# Reading an arginine-rich surface: a nanobody against a Fur-family protein

Arginine is an awkward neighbor for a binder. Its side chain is long and mobile, and it carries a positive charge that is costly to bury without a partner. It also has a flat face that aromatic rings can stack on. The site here has several arginines along its helices, mixed with a tyrosine, a leucine and a glutamate, and a short loop lies alongside. A binder has to answer charge, grease and polarity within a small area.

The target is a ferric uptake regulator (Fur) family protein from *Priestia koreensis*, and the binder is a nanobody of 118 residues. Fur-family proteins are bacterial transcription regulators, many of which respond to metal ions. Every structure and every outcome below was computed by a model; none was measured in a laboratory.

Target sequence: MLKTKYLTYLKEKGCNCTPQRTMILSYLNDYGDTFISLRTMMKNIKKQNPHITYRTVQRNIYLFVEIGLLTTMIINGQEGFRLNL

Starting nanobody sequence: QVQLQESGGGLVQAGGSLRLSCAGSGRSSRFYEVAWFRQAPGKEREFVSSILVYTGSTVYRDSVKGRFTIARDNAANAVYLQMNSLKPEDTAVYYCAAEGIITDETYWGQGTQVTVSS

Predicted structure:
């Protein structure tokens, strides 16, 4: 279940709570405080959403970093992402 | 409101080089993608090159591969197009376009003339 606070935060930053954004946030929420790569996210997201593009997920991930919803860190030479709130 | 400004155009002889720059002005000038397009007189505007700002990933039109290089300068909040081995066929008005990360809007510059003489 996606926490209402993340959706509220999106709206406060002037971002629509689209089905794609909600879905991406739901996957990130399932990883708790673990940093995960875009590649790992794509593998999991495509299992239930086979038509979503890498560009769509990537753009939204960097949007979430830009507005402060995600934190990023380089782990073993690869960028990982985690919910900040 | 975001404004884009191109610079670096001019007249150069065939085989020469120019470096174009595209810089954003205004408060929210962080971009997701920046691209260069060009338009010669009587022709349709065509894609030249693009870069994803957050990753550095690039795409080039086949006819410019190996001659043109697109690069970002995050410190200057600018994107450059290095154009080497210029040919008369490269003569055009060059436009930069950028997609904002937050607004999802596309912004266009006013264009800069590049003229390559024989």

Residues are counted sequentially along each chain, not by an antibody numbering scheme.

## The starting interface

In the starting model, all three of the nanobody's binding loops (CDRs) touched the target. In CDR1, Tyr32 packed on target Arg55 and Arg59 and hydrogen-bonded to Gln58, while Glu33 formed a salt bridge with Arg55. In CDR2, Tyr54 packed on target Tyr62 and hydrogen-bonded to Glu66, with Thr55 also against Tyr62. In CDR3, Glu99 and Asp104 paired with the arginines, and Ile101 covered Tyr62, Leu63 and Glu66.

Each variant below changed the parent sequence, meaning the best design up to that point.

## Tyr54→Ile

This variant changed one CDR2 residue, and it ranked far worse, so the starting design remained the parent. Tyr54 had packed on target Tyr62 and hydrogen-bonded to Glu66. With Ile54, the model no longer settled on a reliable placement. A likely reason is that isoleucine is greasy but has neither an aromatic ring nor a polar group to offer Glu66.

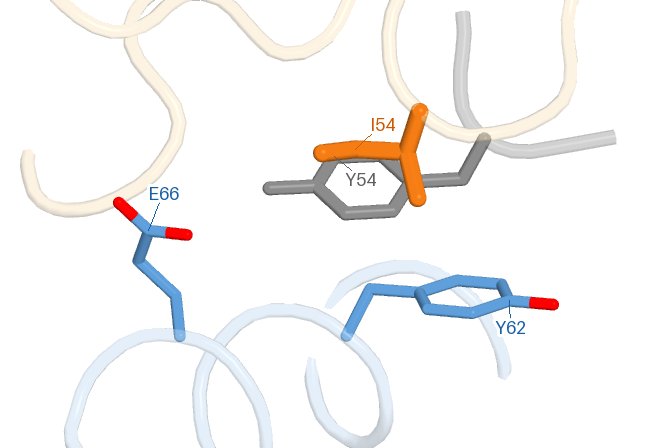
Tyr54→Ile in close-up, with the old side chain in gray, the new one in orange, and target residues Tyr62 and Glu66 in blue. Each close-up shows one of several predicted models, with close polar atoms joined by dashes; the discussion ignores those that don't recur across predictions.

## Leu52→Ile

The next variant also changed a single CDR2 residue, and it ranked better, so Ile52 was carried forward. The contacts don't explain why. Leu52 had only grazed target Arg55 and Gln58, and Ile52 touched Gln58 just as lightly. The two side chains are equally greasy and differ only in shape.

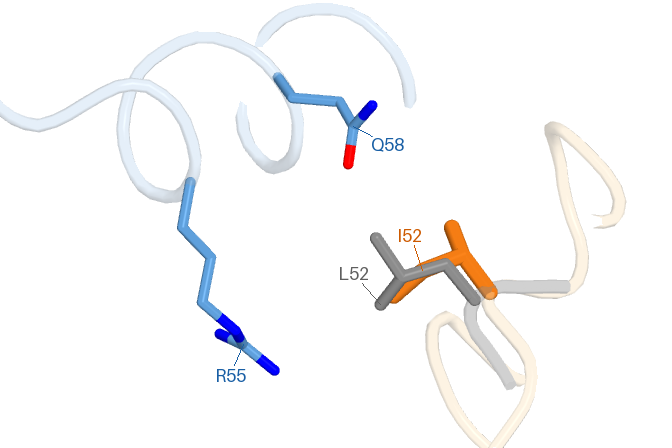
Leu52→Ile beside target residues Arg55 and Gln58.

## Tyr32→Trp, Ile101→Tyr and Ile102→Leu

This variant combined one CDR1 change with two in CDR3. Predicted affinity fell sharply, and the parent sequence stayed as it was. Tyr32 had lain on the target's arginines, Ile101 had covered Tyr62 and Leu63, and Ile102 had packed on Leu63 and Ile67. None of the replacements could be placed with confidence. Crowding is one possible cause, since Trp and Tyr are bulkier than the residues they replaced, but the three changes can't be separated.

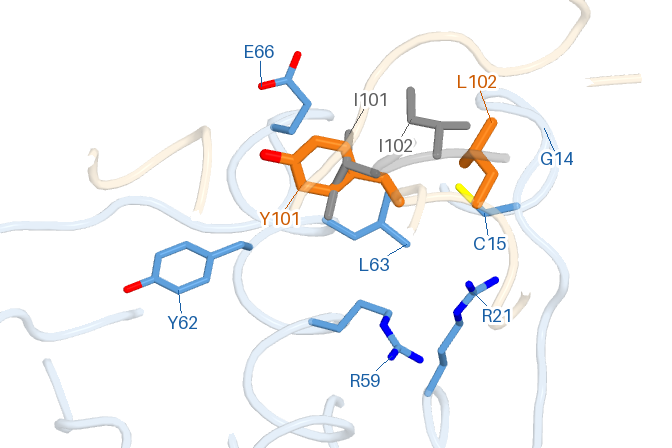
Ile101→Tyr and Ile102→Leu near target residues Arg21, Arg59, Tyr62 and Leu63.

## Glu33→Arg, Tyr54→Phe and Gly100→Leu

With one change in each loop, this variant ranked far worse and was not kept. Glu33 had held target Arg55 in a salt bridge, Tyr54 had spanned Tyr62 and Glu66, and the backbone at Gly100 had hydrogen-bonded to Arg59. The model gave no dependable arrangement for the new residues. Arg33 would probably have repelled Arg55, as both are positively charged. How much Phe54 or Leu100 contributed is unknown.

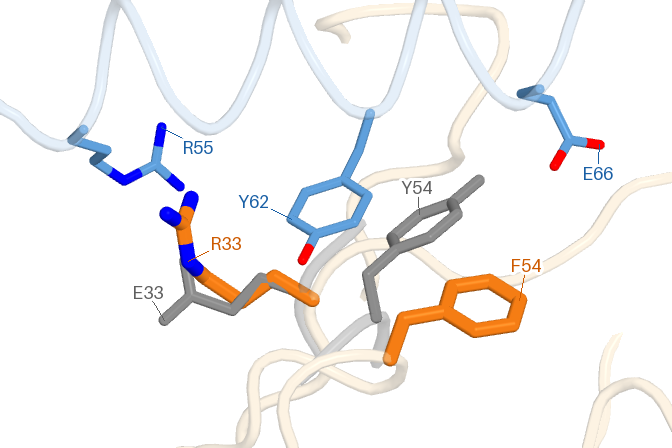
Glu33→Arg and Tyr54→Phe, laid onto the earlier design's pose, with target residues Arg55, Tyr62 and Glu66.

## Arg30→Glu, Tyr32→Lys and Tyr54→Ile

Two CDR1 changes joined the Ile54 seen earlier. The predicted effect was strongly negative, and the parent sequence was retained. Arg30 had packed on target Glu66, and Tyr32 had sat among Arg55, Gln58 and Arg59. All three new side chains lacked a trustworthy position. Ile54 had already done badly alone, so it may account for much of the loss. Reversing the charge at 30 and adding a positive one at 32 probably didn't help.

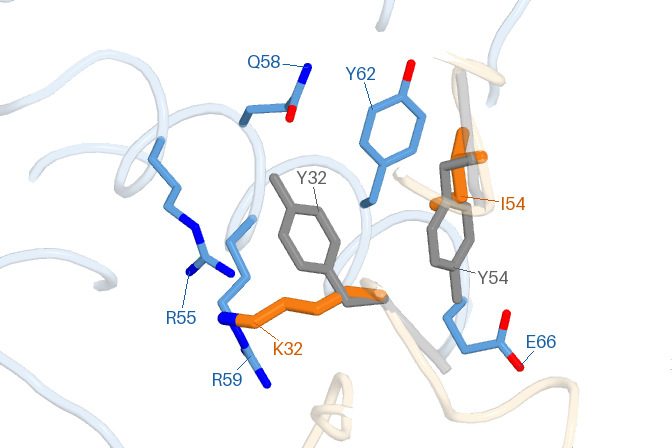
Tyr32→Lys and Tyr54→Ile, laid onto the earlier design's pose, around target residues Arg55, Arg59, Tyr62 and Glu66.

## Tyr54→Thr, Thr55→Met and Glu99→Asp

Here two neighbors in CDR2 changed along with an acid in CDR3. The variant ranked far worse, leaving the parent sequence in place. Tyr54 and Thr55 had both packed on target Tyr62, while Glu99 had bridged Arg55 and Arg59. The model was unsure where any of the three replacements belonged. Asp99 kept the negative charge on a shorter side chain, so reach may have mattered, though the CDR2 changes could equally be to blame.

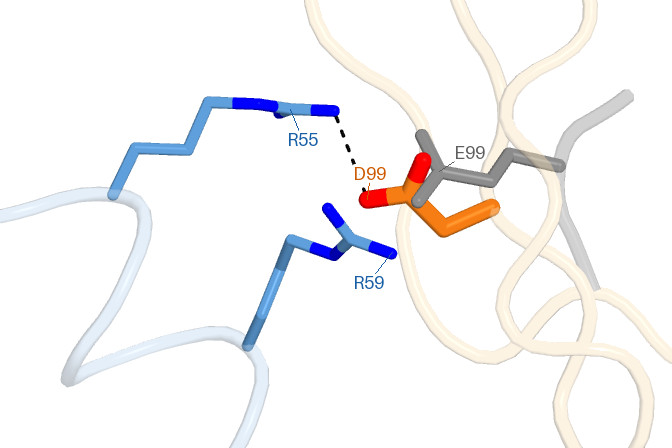
Glu99→Asp facing target residues Arg55 and Arg59.

## Ile102→Asn

This single CDR3 change ranked worse, and Ile102 stayed in the parent sequence. The contacts were rearranged rather than lost. Ile102 had packed on target Leu63 and Ile67. Asn102 packed on Cys15 instead, and its side chain hydrogen-bonded to Arg21 and to the backbone of Gly14, while its own backbone also bonded to Arg21. Elsewhere, Gly100 lost its backbone bond to Arg59, and Asp104 lost its salt bridge with the same arginine. An acid left without its partner may have outweighed the new polar contacts.

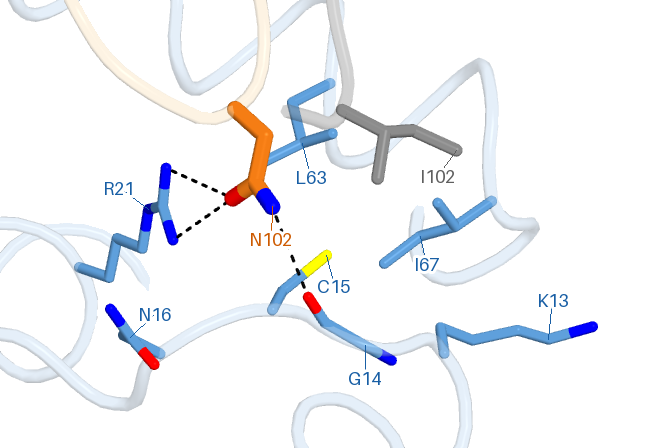
Ile102→Asn near target residues Gly14, Cys15, Arg21, Leu63 and Ile67.

## Tyr54→His, Ile102→Asn and Asp104→Gly

Asn102 returned, this time with changes at 54 and 104. The variant ranked better, and all three changes joined the parent sequence. His54 still packed on target Tyr62 but gave up the hydrogen bond to Glu66. Asn102 again reached Gly14, Cys15 and Arg21, and its backbone now bonded to Arg59 as well. Gly104 only brushed Arg59, and the contacts from Arg30 to Glu66 and from the Gly100 backbone to Arg59 were lost.

Since Asn102 alone had ranked worse, its companions seem to have mattered. Perhaps Gly104 helped by removing an acid that Asn102 would have left unpaired, but His54 arrived at the same time.

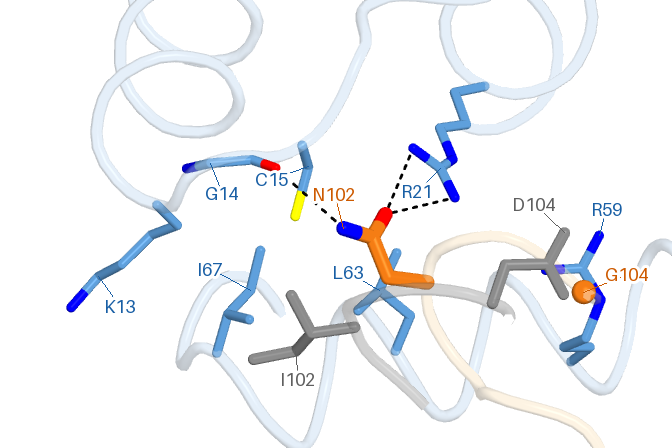
Ile102→Asn and Asp104→Gly near target residues Gly14, Cys15, Arg21 and Arg59.

## Tyr32→Phe

This CDR1 change removed a single hydroxyl group. Predicted affinity was about the same, so Tyr32 stayed in the parent sequence. Tyr32 had packed on target Arg55, Gln58 and Arg59 and hydrogen-bonded to Gln58. Phe32 kept all of that packing and lost only the hydrogen bond. The aromatic ring probably did most of the work here.

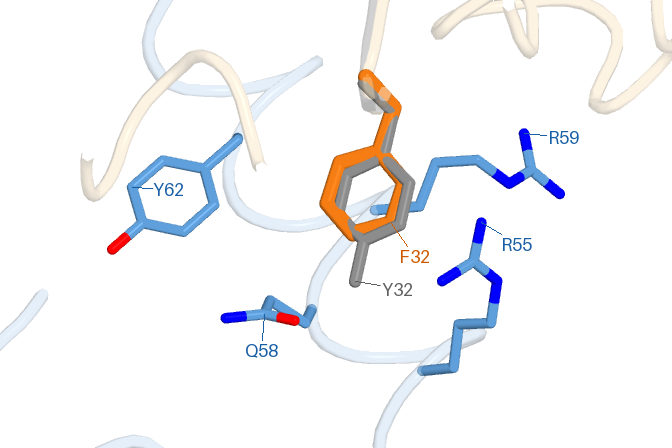
Tyr32→Phe over target residues Arg55, Gln58 and Arg59.

## Tyr32→Phe, Ile101→Leu, Asn102→Asp and Gly104→Lys

Phe32 came back with three CDR3 changes. The combination ranked worse, and none of it was carried forward. Leu101 packed on target Arg59, Tyr62, Leu63 and Glu66, but the backbone bond to Arg59 at that position was gone. Asp102 gained a salt bridge with Arg21 while losing contact with Gly14 and Cys15. Lys104 lay against Arg59, where two positive charges would be expected to repel. Phe32 had been neutral alone, so the loss more likely came from CDR3, though from which change is unclear.

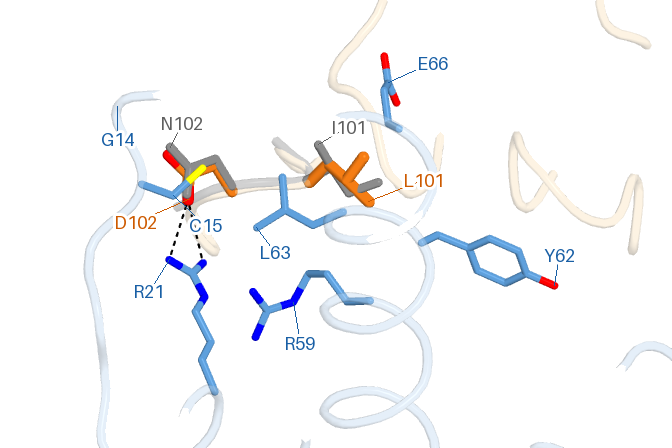
Ile101→Leu and Asn102→Asp near target residues Gly14, Arg21, Arg59, Tyr62 and Leu63.

## Ile52→Tyr, Gly100→Lys and Thr103→Ile

All three of these positions had only skimmed the target: Ile52 at Arg55 and Gln58, Gly100 and Thr103 at Arg59. Even so, the variant ranked far worse, and the parent sequence was unchanged. The model had no firm placement for any of the new side chains. Lys100 would have brought another positive charge close to Arg59, which may have hurt, but the bulk of Tyr52 can't be ruled out.

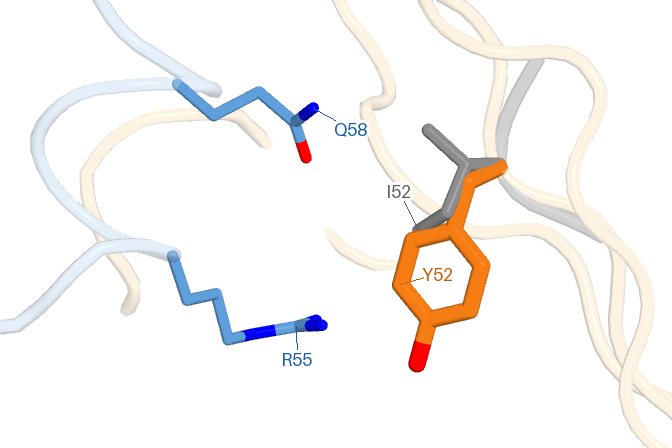
Ile52→Tyr, laid onto the earlier design's pose, beside target residues Arg55 and Gln58.

## Ser28→Thr, Tyr32→Phe, Gly100→Asp and Thr106→Ile

This variant made two changes in CDR1 and two in CDR3. It ranked better, and all four were carried forward. Phe32 again kept its packing on target Arg55, Gln58 and Arg59. Positions 28 and 106 had no steady contact before or after, and Asp100 grazed Arg59 much as Gly100 had. Elsewhere, the unchanged Ser29 gained a hydrogen bond to Glu66.

Phe32 had made little difference alone, so the gain probably needed one or more of the others. Asp100 placed a negative charge near the arginines, which may have helped, but no variant tested it separately.

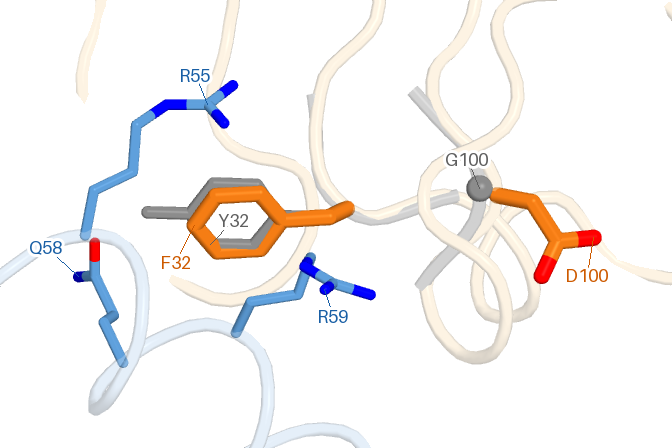
Tyr32→Phe and Gly100→Asp near target residues Arg55, Gln58 and Arg59.

## Asn102→Phe

This was a single change in CDR3, and it was predicted to diminish binding greatly, so Asn102 was kept. Phe102 still packed on target Cys15 and Leu63, added Ile67, and kept its backbone bond to Arg21. It lost the backbone bond to Arg59 and both side-chain hydrogen bonds, to Arg21 and to the backbone of Gly14. Phenylalanine's side chain can't replace those polar contacts, and the extra greasy packing apparently didn't make up for them.

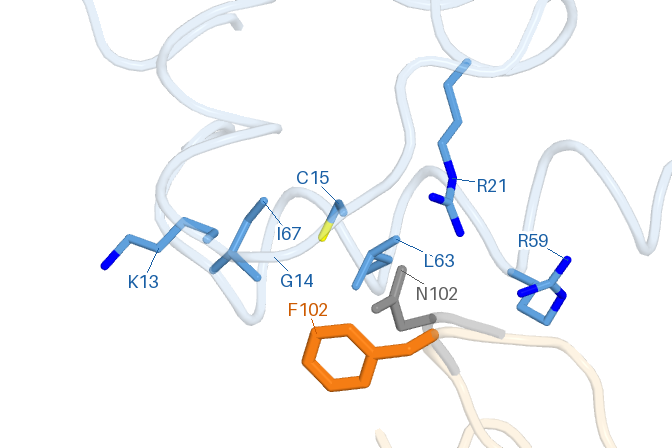
Asn102→Phe near target residues Gly14, Cys15, Arg21, Leu63 and Ile67.

## Glu33→Gln

Almost the same size and shape, glutamine differs from glutamate mainly in having no charge. This one CDR1 change ranked far worse, and Glu33 remained. Glu33 had formed a salt bridge with target Arg55, whereas Gln33 made only a hydrogen bond to it. The negative charge itself therefore appears to have been important.

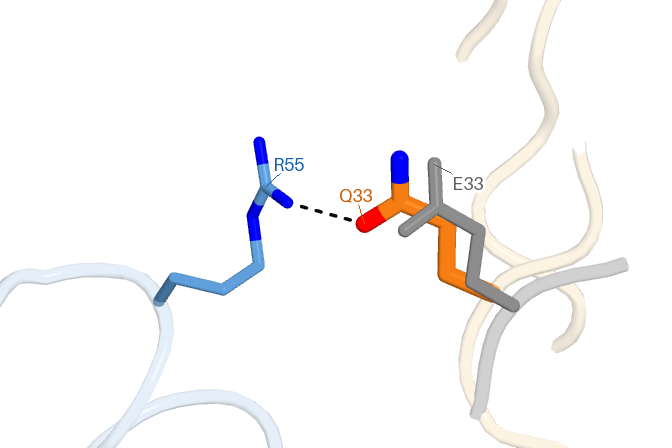
Glu33→Gln facing target residue Arg55.

## Ser29→Arg, Phe32→Glu, Glu33→Tyr and Thr55→Ile

Three CDR1 changes and one in CDR2 made up this variant, which ranked far worse and was dropped. Ser29 had bonded to target Glu66, Phe32 had covered the arginines, Glu33 had paired with Arg55, and Thr55 had packed on Tyr62. No replacement had a well-defined position. Tyr33 removed the charge facing Arg55, a loss that had already been harmful with Gln33. The other three changes may have added to the damage.

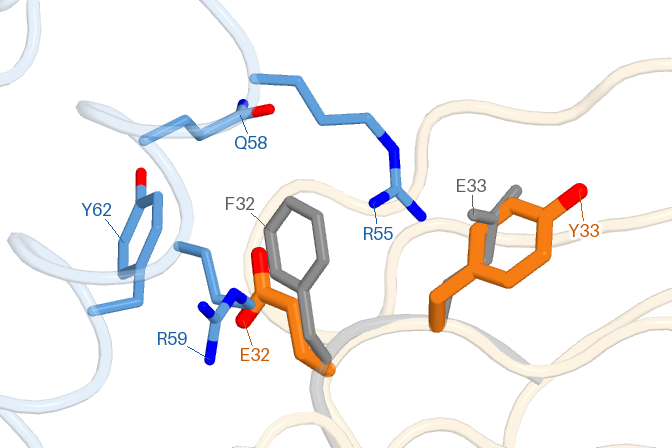
Phe32→Glu and Glu33→Tyr, laid onto the earlier design's pose, near target residues Arg55, Gln58, Arg59 and Tyr62.

## Ser29→Val, Phe32→Leu and Glu99→Arg

Predicted affinity dropped steeply for this set of two CDR1 changes and one in CDR3, and the parent sequence stood. Ser29 had bonded to target Glu66, Phe32 had packed across Arg55, Gln58 and Arg59, and Glu99 had bridged both arginines. The model could not fix the new residues in place. Arg99 would have set a positive charge against two others, a plausible main cause, although Val29 and Leu32 also gave up a polar group and a ring.

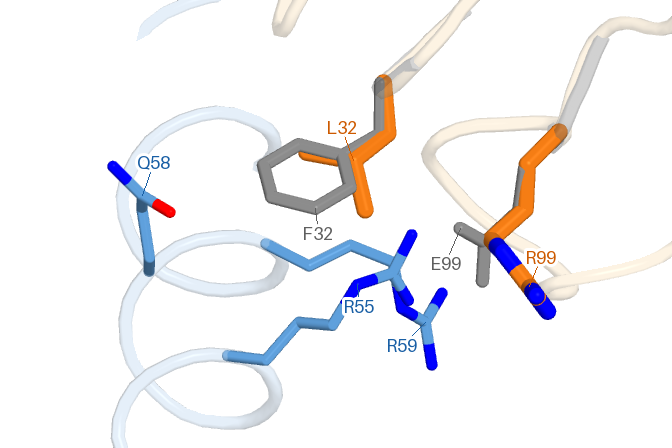
Phe32→Leu and Glu99→Arg, laid onto the earlier design's pose, near target residues Arg55, Gln58 and Arg59.

## Phe32→Ser, Ile101→Phe, Asn102→Phe and Gly104→Lys

This variant changed one CDR1 residue and three in CDR3. It ranked far worse, and the parent sequence held. Phe32 had packed on the target's arginines, Ile101 on Tyr62 and Leu63, and Asn102 had bonded to Gly14 and Arg21. The replacements had no convincing placement. Phe102 had already ranked far worse by itself, so it probably contributed, with the shares of the other three unknown.

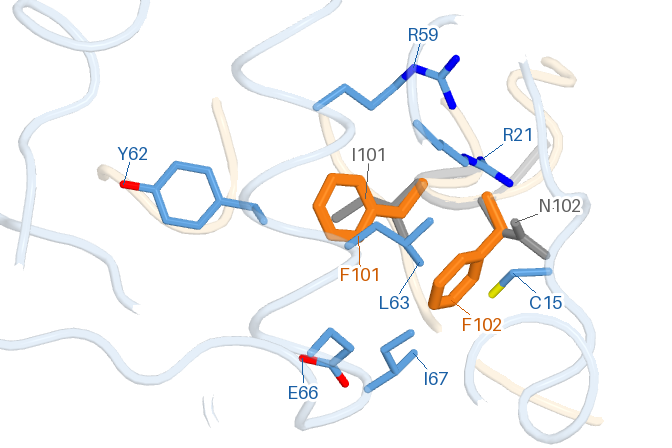
Ile101→Phe and Asn102→Phe, laid onto the earlier design's pose, near target residues Arg21, Arg59, Tyr62, Leu63 and Ile67.

## The best design

The best design overall was the parent sequence that had stood since Ser28→Thr, Tyr32→Phe, Gly100→Asp and Thr106→Ile were added. It also carried Ile52, His54, Asn102 and Gly104, and it ranked far better than the starting nanobody.

Final nanobody sequence: QVQLQESGGGLVQAGGSLRLSCAGSGRTSRFFEVAWFRQAPGKEREFVSSIIVHTGSTVYRDSVKGRFTIARDNAANAVYLQMNSLKPEDTAVYYCAAEDINTGEIYWGQGTQVTVSS

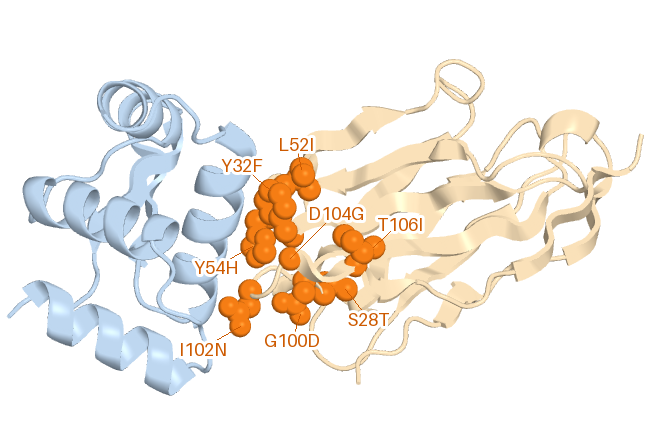
The whole final complex, with the target in pale blue, the nanobody in pale orange, and the side chains that differ from the start as orange spheres.

## What this target wants from a binder

The clearest prediction concerns charge. Target Arg55 favors a glutamate at binder position 33, since even the closely matched glutamine ranked far worse. Glu99, which bridges Arg55 and Arg59, looks similarly valuable, but Asp99 and Arg99 were tried only alongside other changes. Added positive charge near these arginines is best avoided: every variant that introduced it ranked worse or far worse, though never as a lone change.

At position 32, the predictions favor a flat aromatic ring over Arg55, Gln58 and Arg59. Phe and Tyr were about equal there. Trp, Lys, Glu, Leu and Ser all appeared in failed combinations, so the case against each is weaker.

Position 102 favors asparagine, whose side chain can hydrogen-bond to Arg21 and the backbone of Gly14, but its surroundings matter. It ranked worse alone and better alongside His54 and Gly104. Once it was in place, phenylalanine was a poor substitute.

Against target Tyr62, position 54 seems to want a ring with some polar character. Tyr and His both served, while Ile failed alone. Thr55 and Ile101 complete this patch and are best left alone, since every variant that changed them lost ground, always in company with other changes.

Finally, not every gain can be read from contacts. Ile52 ranked better while barely touching the target, and the benefit of the changes at 28, 100 and 106 was never divided among them. Those are sensible places for single changes next.